The starting design is an antibody Fv directed at the GIY-YIG domain of UvrABC system protein C from Deinococcus geothermalis.

Starting design: VH: QVQLVQSGAEVKKPGASVKVSCKASGYTFNSYRLNWMRQAPGQGLEWMGWIIPAFDIAKYADKFQGRVTFTLDTSISTAYMELSRLRSDDTAVYYCAREPLLSTRVIDYWGQGTLVTVSS VL: DVVMTQSPLSLPVTLGQPASISCRSSQSLQDSDGDSYLHWYLQKPGQSPQLLIYKVSNRFSGVPDRFSGSGSGTDFTLKISRVEAEDVGVYYCMQNLRIPITFGQGTKLEIK

Target: ASPGVYIFRRGGTPIYIGKAVNLRSRVAQHFKAGGKSGKFTALADSLDFITTRNEVEALILEANLIKQHRPHYNV

Backbone model:
């Protein structure tokens, strides 16, 4: 149960990037949810994570990664 | 030293289920994905799926969807693969193997394999 | 699914001579960061597979420098500069860019 950033990938390409205070809980919610979450969880080939020291670091890392990769399922 | 130690060989009848264990040591269990593969006698390697212990989330190859389940006992760093409704063409050596979650994604260490023989 | 095709499937080699194994993928194995997810394994008789080369050209820890990998896109090659008796076994290429993870058919290297 750590804060951090998680990355859903298809063919190596990030398709959704998110942050969480609790990585395990947040990822589990995506697999249970329908709609957009149901789409990217079904399409993903891999799921990676990066732990951070706190939520502020996770927020900054998430923002940078979204800006860099522009994942399809991030608005 | 990284080790993945699997349970012993099994002989099963068609229609039964088998549960193979894979006990990990020498590394942080939750920092790696575990893959399951099998190899029929004299044949090549076939991927069955992966599980990510950190999230308790699995993906299964379509061929095995509905017949295979991956589970964990993280208190003893052990993963399990259960294959149900066995048939003779499920006779194979089953392997677990670890894969880092981050950018160095490569299956680097394999268990010793578990022979499962399905015969009447 | 990404289809991995190896050639040759059988490779008899004289001790001390070079060997070369080809692997082709049905689609590019390159990710958005430029890495190619093509790996080589050796399965010695009676053993589980062991990693030789990862991401095309990187030797895994403990792998002798007579093993080298090259290639890009969909065409990849494993080379052994001088075959030794301990190199006998079946060589597999493998991709893990997409699920299902797929392997080539294997190349059985034998000393003739």
């Amino acid at each position: 149960a750590s804060p951090g950033v998680y990355i859903f990938r298809r063919g190596g390409t990030p398709i959704y990037i998110g942050k969480a205070v609790n990585l395990r809980s947040r990822v589990a919610q995506h697999f249970k949810a329908g709609g957009k979450s149901g789409k990217f969880t079904a399409l993903a080939d891999s799921l990676d994570f990066i732990t951070t020291r706190n939520e502020v670091e996770a927020l900054i890392l998430e923002a940078n990664l979204i800006k860099q990769h522009r994942p399809h399922y991030n608005v | 030293q990284v080790q993945l130690v699997q349970s012993g060989a099994e002989v099963k009848k068609p229609g039964a289920s088998v549960k193979v264990s894979c006990k990990a040591s020498g590394y942080t269990f939750n920092s790696y994905r575990l893959n399951w593969m099998r190899q029929a006698p004299g044949q090549g390697l076939e991927w069955m799926g992966w599980i990510i212990p950190a999230f308790d989330i699995a993906k299964y190859a379509d061929k095995f969807q509905g017949r295979v389940t991956f589970t964990l006992d993280t208190s003893i760093s052990t993963a399990y693969m259960e294959l149900s409704r066995l048939r003779s063409d499920d006779t194979a050596v089953y392997y677990c193997a670890r894969e880092p979650l981050l950018s160095t994604r490569v299956i680097d260490y394999w268990g010793q394999g578990t022979l499962v023989t399905v015969s009447s | 699914d990404v289809v991995m095709t190896q050639s040759p499937l059988s490779l008899p080699v004289t001790l001390g001579q070079p060997a070369s194994i080809s692997c082709r993928s049905s689609q590019s194995l390159q990710d958005s960061d430029g890495d190619s997810y093509l790996h080589w394994y050796l399965q010695k008789p009676g053993q589980s597979p062991q990693l030789l080369i990862y991401k095309v050209s990187n030797r895994f820890s403990g792998v002798p420098d007579r093993f080298s990998g090259s290639g890009s896109g969909t065409d990849f090659t494993l080379k052994i500069s001088r075959v030794e008796a301990e190199d006998v076994g079946v060589y597999y290429c493998m991709q893990n860019l997409r699920i299902p993870i797929t392997f080539g058919q294997g190349t059985k290297l034998e000393i003739k």

All structures here are predicted, and effects on binding are computed from them rather than measured. H: and L: mark the binder's heavy and light chains, unprefixed residues belong to the target, and numbering is sequential along each chain.

CDR-H2 covers a largely hydrophobic patch, with H:Phe55 against Leu23, Arg24, Val27, Leu47 and Phe49. H:Arg33, H:Trp50 and H:Lys59 hydrogen-bond to the target's backbone between Thr41 and Leu47, while the light chain meets Asp45 and the Gly11–Gly12 loop. Each design is compared with its parent, the best design so far.

What does H:Ile52→Val do to the interaction with the target?

Prediction: It loosens it greatly. In the parent, this CDR-H2 isoleucine rests on Leu47, whereas the variant cannot be placed reliably. Valine is a carbon shorter and may leave a gap, at least in this sequence background.

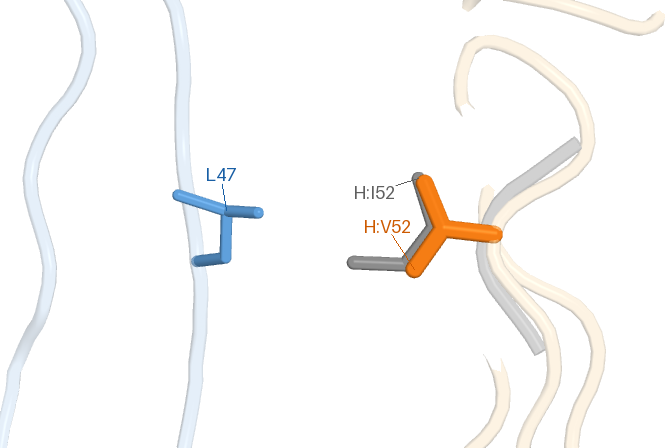
H:Ile52→Val beside Leu47, overlaid on the parent's pose, with the old side chain gray, the new one orange and target residues blue. Each close-up shows one of several predicted models, with close polar atoms joined by dashes; some don't hold up in repeat predictions, and the text doesn't count them.

Does binding rise after H:Leu102→Phe and L:Arg98→His?

Prediction: No, it falls steeply. H:Leu102 in CDR-H3 grazes Asp48, Phe49 and Ile50, and L:Arg98 in CDR-L3 forms a salt bridge with Asp45. The variant yields no dependable complex. Added bulk, lost charge or both could be responsible.

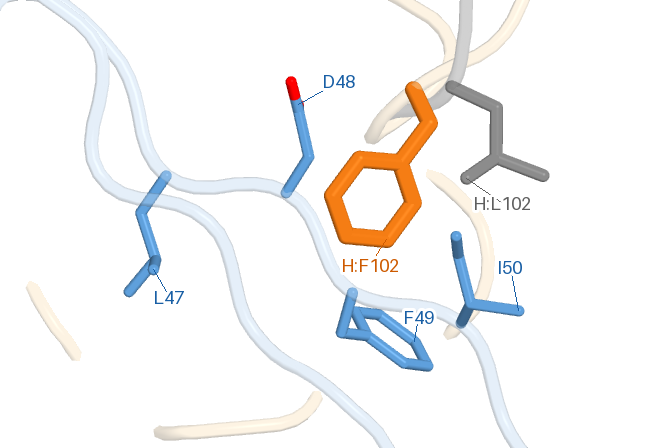
H:Leu102→Phe on the parent's pose, with Leu47, Asp48, Phe49 and Ile50.

Is the effect of H:Asn30→Thr and L:Leu97→Tyr on affinity positive, negative or null?

Prediction: Positive, and this design becomes the parent. H:Thr30 in CDR-H1 only brushes Phe49, as asparagine does, and L:Tyr97 keeps leucine's contact with Gly11. Elsewhere, H:Leu102 gains a backbone hydrogen bond to Asp48, and H:Arg105 bonds to the backbone of Gly11, which L:Arg98 stops touching. CDR-H3 may be better seated, but neither mutation can take the credit alone.

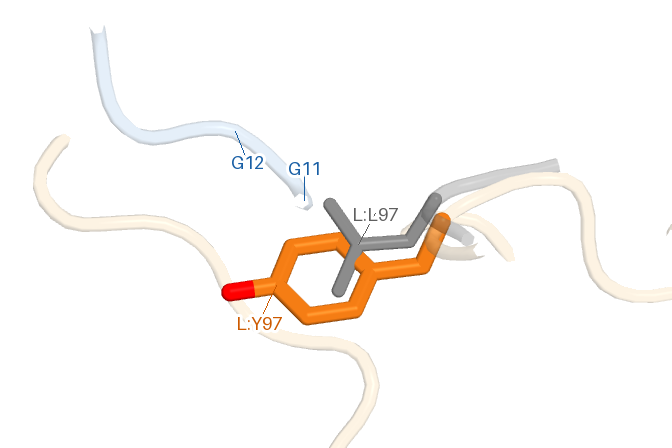
L:Leu97→Tyr beside Gly11 and Gly12.

Do H:Phe55→Gln and H:Leu101→Ala sacrifice binding strength?

Prediction: Yes, a great deal. The parent's phenylalanine lies across the hydrophobic patch, and its leucine leans on Phe49. With a polar amide and a small methyl group in their place, no convincing pose emerges. Lost nonpolar packing is the likely cause, though each mutation's share is unknown.

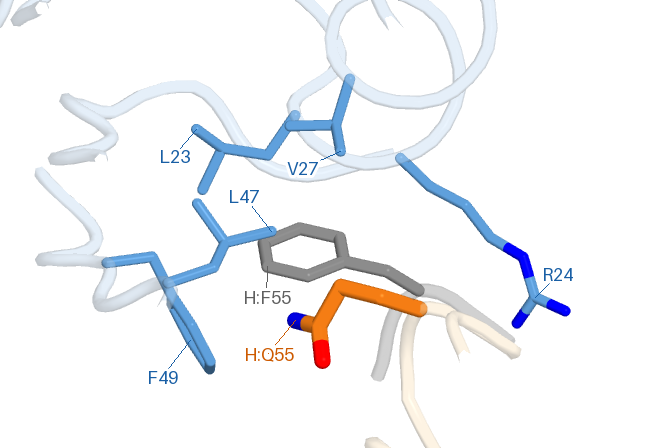
H:Phe55→Gln on the parent's pose, among Leu23, Arg24, Val27, Leu47 and Phe49.

Is the H:Leu102→Phe variant worse at binding than the parent?

Prediction: Yes, far worse. The leucine now sits against Asp48 and Ile50, with its backbone bonded to Asp48. Phenylalanine alone is enough to leave the complex uncertain, perhaps because a rigid ring cannot fit so close to the target's strand.

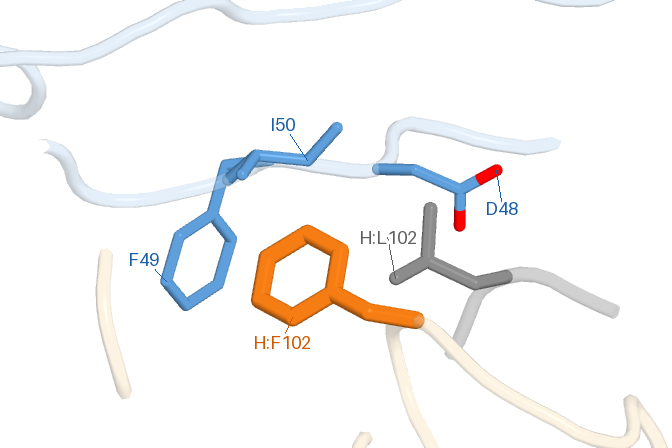
H:Leu102→Phe overlaid on the parent's pose, near Asp48, Phe49 and Ile50.

What does L:Arg98→Gly do to the interaction?

Prediction: It loosens it severely. Arginine lies against Arg10, despite their like charges, and pairs with Asp45. The glycine variant has no trustworthy pose. Removing the side chain rules out the salt bridge and may also make CDR-L3 too flexible.

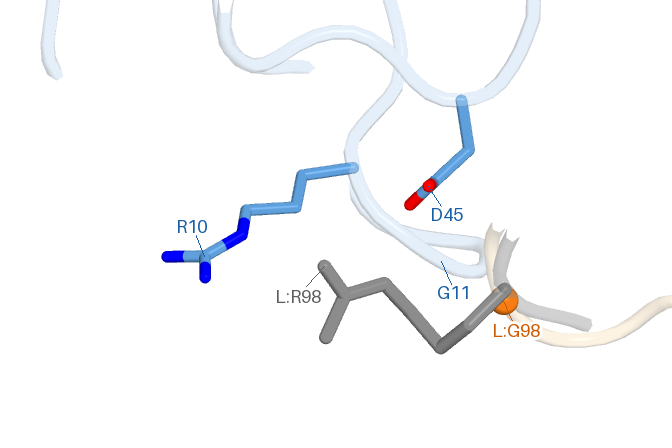
L:Arg98→Gly on the parent's pose, with Arg10, Gly11 and Asp45.

Is the effect of H:Ile57→Phe and H:Arg105→Lys on affinity positive, negative or null?

Prediction: Strongly negative. In the parent, H:Ile57 meets Phe31 and H:Arg105 bonds to the Gly11 backbone. The new contacts are too uncertain to read. A ring could crowd Phe31, and lysine keeps arginine's charge without its broad hydrogen-bonding tip, so either might be at fault.

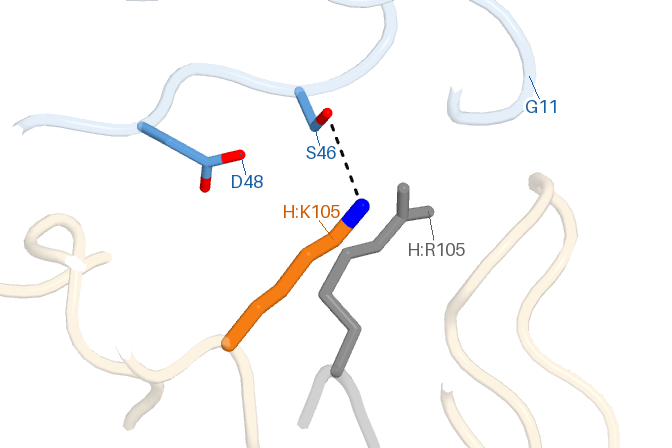
H:Arg105→Lys with Gly11, Ser46 and Asp48.

Does binding rise after H:Arg105→Ser?

Prediction: No, it drops sharply. Serine is probably too short to reach Gly11 as arginine does, and the variant finds no reliable position on the target. This isolates the arginine as important, although its charge or its support of CDR-H3 could matter more than that hydrogen bond.

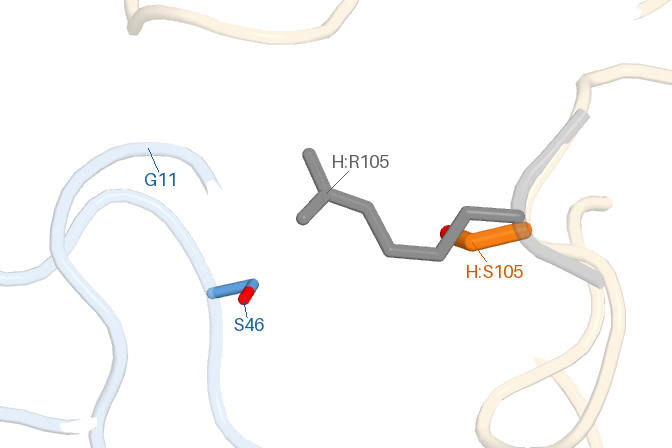
H:Arg105→Ser overlaid on the parent's pose, near Gly11 and Ser46.

Do H:Ile52→Val and L:Tyr97→Leu sacrifice binding strength?

Prediction: No, strength improves, and both are carried forward. H:Val52 only skims Leu47 and Phe49, where isoleucine presses on Leu47, and the restored L:Leu97 still meets Gly11. These contacts do not explain the gain. The design differs from the earlier, poorly rated valine variant only by H:Thr30, which suggests that valine's effect depends on its background.

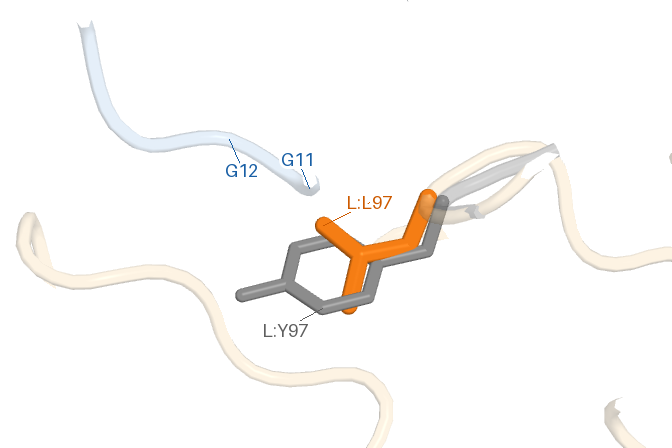
L:Tyr97→Leu beside Gly11 and Gly12.

Is the H:Ala54→Phe variant worse at binding than the parent?

Prediction: No, it is better, and it becomes the parent. Alanine at this CDR-H2 position reaches only Phe49. Phenylalanine also lies against Leu23 and Arg24 and adds a backbone hydrogen bond to Arg24. The ring probably helps by covering more of the hydrophobic patch beside H:Phe55.

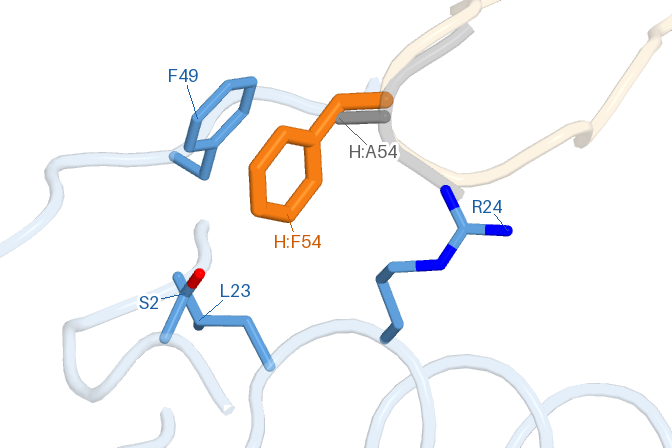
H:Ala54→Phe with Ser2, Leu23, Arg24 and Phe49.

What do H:Trp50→Met and L:Ser32→Gly do to the interaction?

Prediction: They loosen it. The CDR-H2 tryptophan bonds to the Asp45 backbone and rests on Asp45 and Ser46, which methionine, lacking the ring and its NH donor, hardly reaches. In CDR-L1, glycine gives up serine's hydrogen bond to Thr13. H:Ile57 also loses contact with Leu47. The cost cannot be assigned to one mutation.

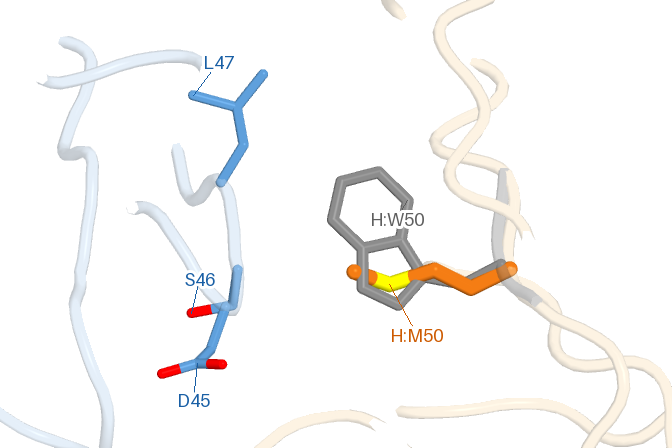
H:Trp50→Met beside Asp45, Ser46 and Leu47.

Does binding rise after L:Leu97→Asn and L:Arg98→Ile?

Prediction: No, it falls a long way. L:Asn97 keeps the Gly11 contact, but L:Ile98 loses the salt bridge and merely grazes Arg10, Gly11 and Asp45. H:Arg105 switches its hydrogen bond from Gly11 to Ser46. As with the other replacements of L:Arg98, lost charge pairing is a plausible cause, though asparagine may contribute.

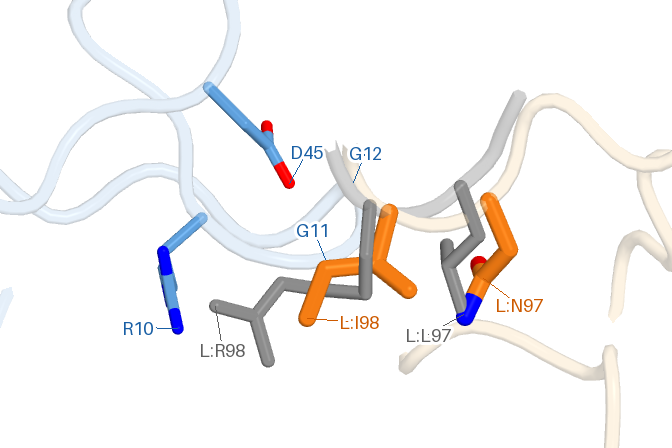
L:Arg98→Ile and L:Leu97→Asn with Arg10, Gly11, Gly12 and Asp45.

Is the effect of L:Ile99→Lys on affinity positive, negative or null?

Prediction: Strongly negative. Both residues touch Asp45 and hydrogen-bond with it, and the variant even gains a bond from L:Asp31 to Thr13. However, L:Arg98 loses its packing against Arg10 and Asp45, and H:Ile57 leaves Leu47. An extra positive charge beside L:Arg98 may disturb how CDR-L3 sits.

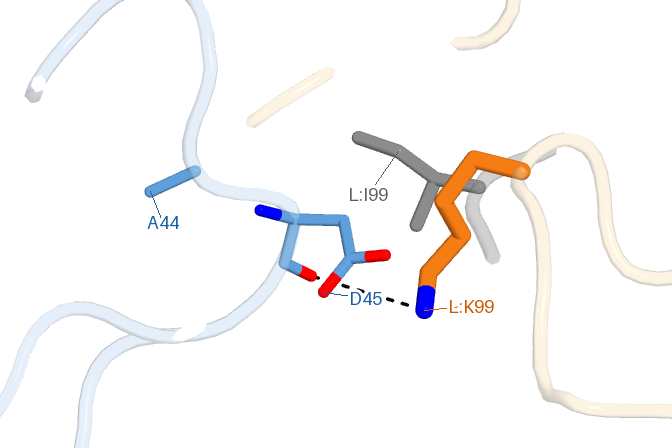
L:Ile99→Lys beside Ala44 and Asp45.

Does H:Lys59→Val sacrifice binding strength?

Prediction: Yes, strength is lost. This CDR-H2 lysine bonds to the backbone of Thr41, Ala42 and Ala44 at the end of a helix, where exposed carbonyls typically welcome a positive amine. Short, nonpolar valine makes no lasting contact, which probably accounts for the loss.

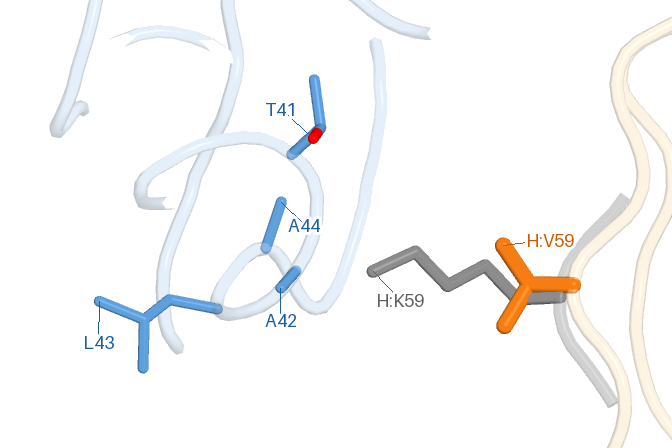
H:Lys59→Val with Thr41, Ala42, Leu43 and Ala44.

Is the H:Arg33→Lys variant worse at binding than the parent?

Prediction: No, it is about equivalent, and the parent stays. Lysine keeps this CDR-H1 position's salt bridge with Asp48 but drops the bond to the Leu47 backbone. The bonds from H:Arg105 to Gly11 and L:Ser32 to Thr13 also disappear, while H:Arg105 nears the like-charged Arg9 and L:Arg98 touches Gly11 again. The charge seems to be what counts here, and those hydrogen bonds appear dispensable in this setting.

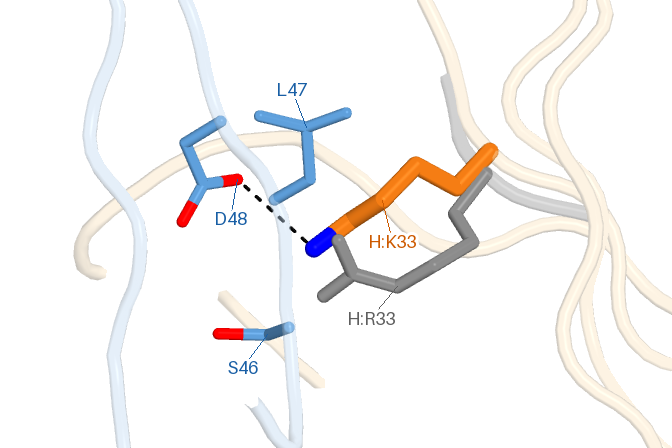
H:Arg33→Lys beside Ser46, Leu47 and Asp48.

What do L:Gln30→Val and L:Ile99→Ala do to the interaction?

Prediction: They loosen it. Neither glutamine nor valine at the CDR-L1 position keeps in touch with the target, and L:Ala99 retains both the packing and the backbone bond with Asp45. H:Lys59 loses its bond to Thr41, hinting at a small shift, but the contacts offer little further explanation.

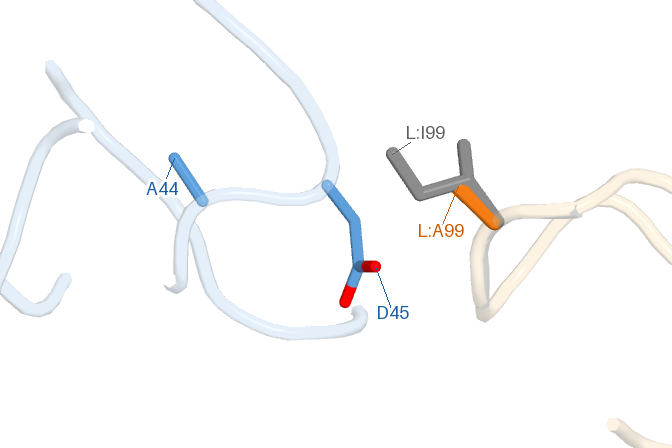
L:Ile99→Ala beside Ala44 and Asp45.

The best design overall carries H:Asn30→Thr, H:Ile52→Val and H:Ala54→Phe, with the light chain back at its starting sequence. It is predicted to bind far better than the starting design.

Final design: VH: QVQLVQSGAEVKKPGASVKVSCKASGYTFTSYRLNWMRQAPGQGLEWMGWIVPFFDIAKYADKFQGRVTFTLDTSISTAYMELSRLRSDDTAVYYCAREPLLSTRVIDYWGQGTLVTVSS VL: DVVMTQSPLSLPVTLGQPASISCRSSQSLQDSDGDSYLHWYLQKPGQSPQLLIYKVSNRFSGVPDRFSGSGSGTDFTLKISRVEAEDVGVYYCMQNLRIPITFGQGTKLEIK

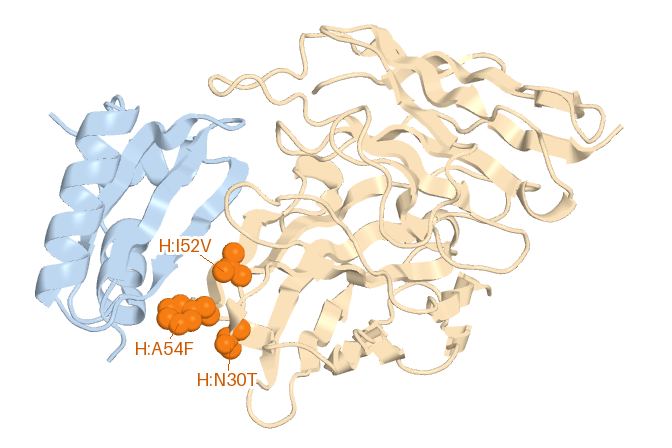
The whole final complex, with the target pale blue, the binder pale orange and side chains that differ from the start as orange spheres.

Against this target, the predictions favor aromatic rings at H:54 and H:55 over the patch around Leu23, Arg24 and Phe49. The best design flanks them with aliphatic H:Ile57 and H:Leu101, and keeps H:Trp50 against Asp45 and Ser46, although these three are changed only alongside other mutations. Valine at H:52 is favored only in the company of H:Thr30.

Around that patch, the predictions favor well-placed positive charge: arginine at L:98 for Asp45, arginine or lysine at H:33 for Asp48, lysine at H:59 for the helix end, and arginine at H:105 near Gly11. They argue against swapping L:Arg98, H:Lys59 or H:Arg105 for short neutral residues, enlarging H:Leu102 to phenylalanine, or putting lysine in place of the nonpolar L:Ile99.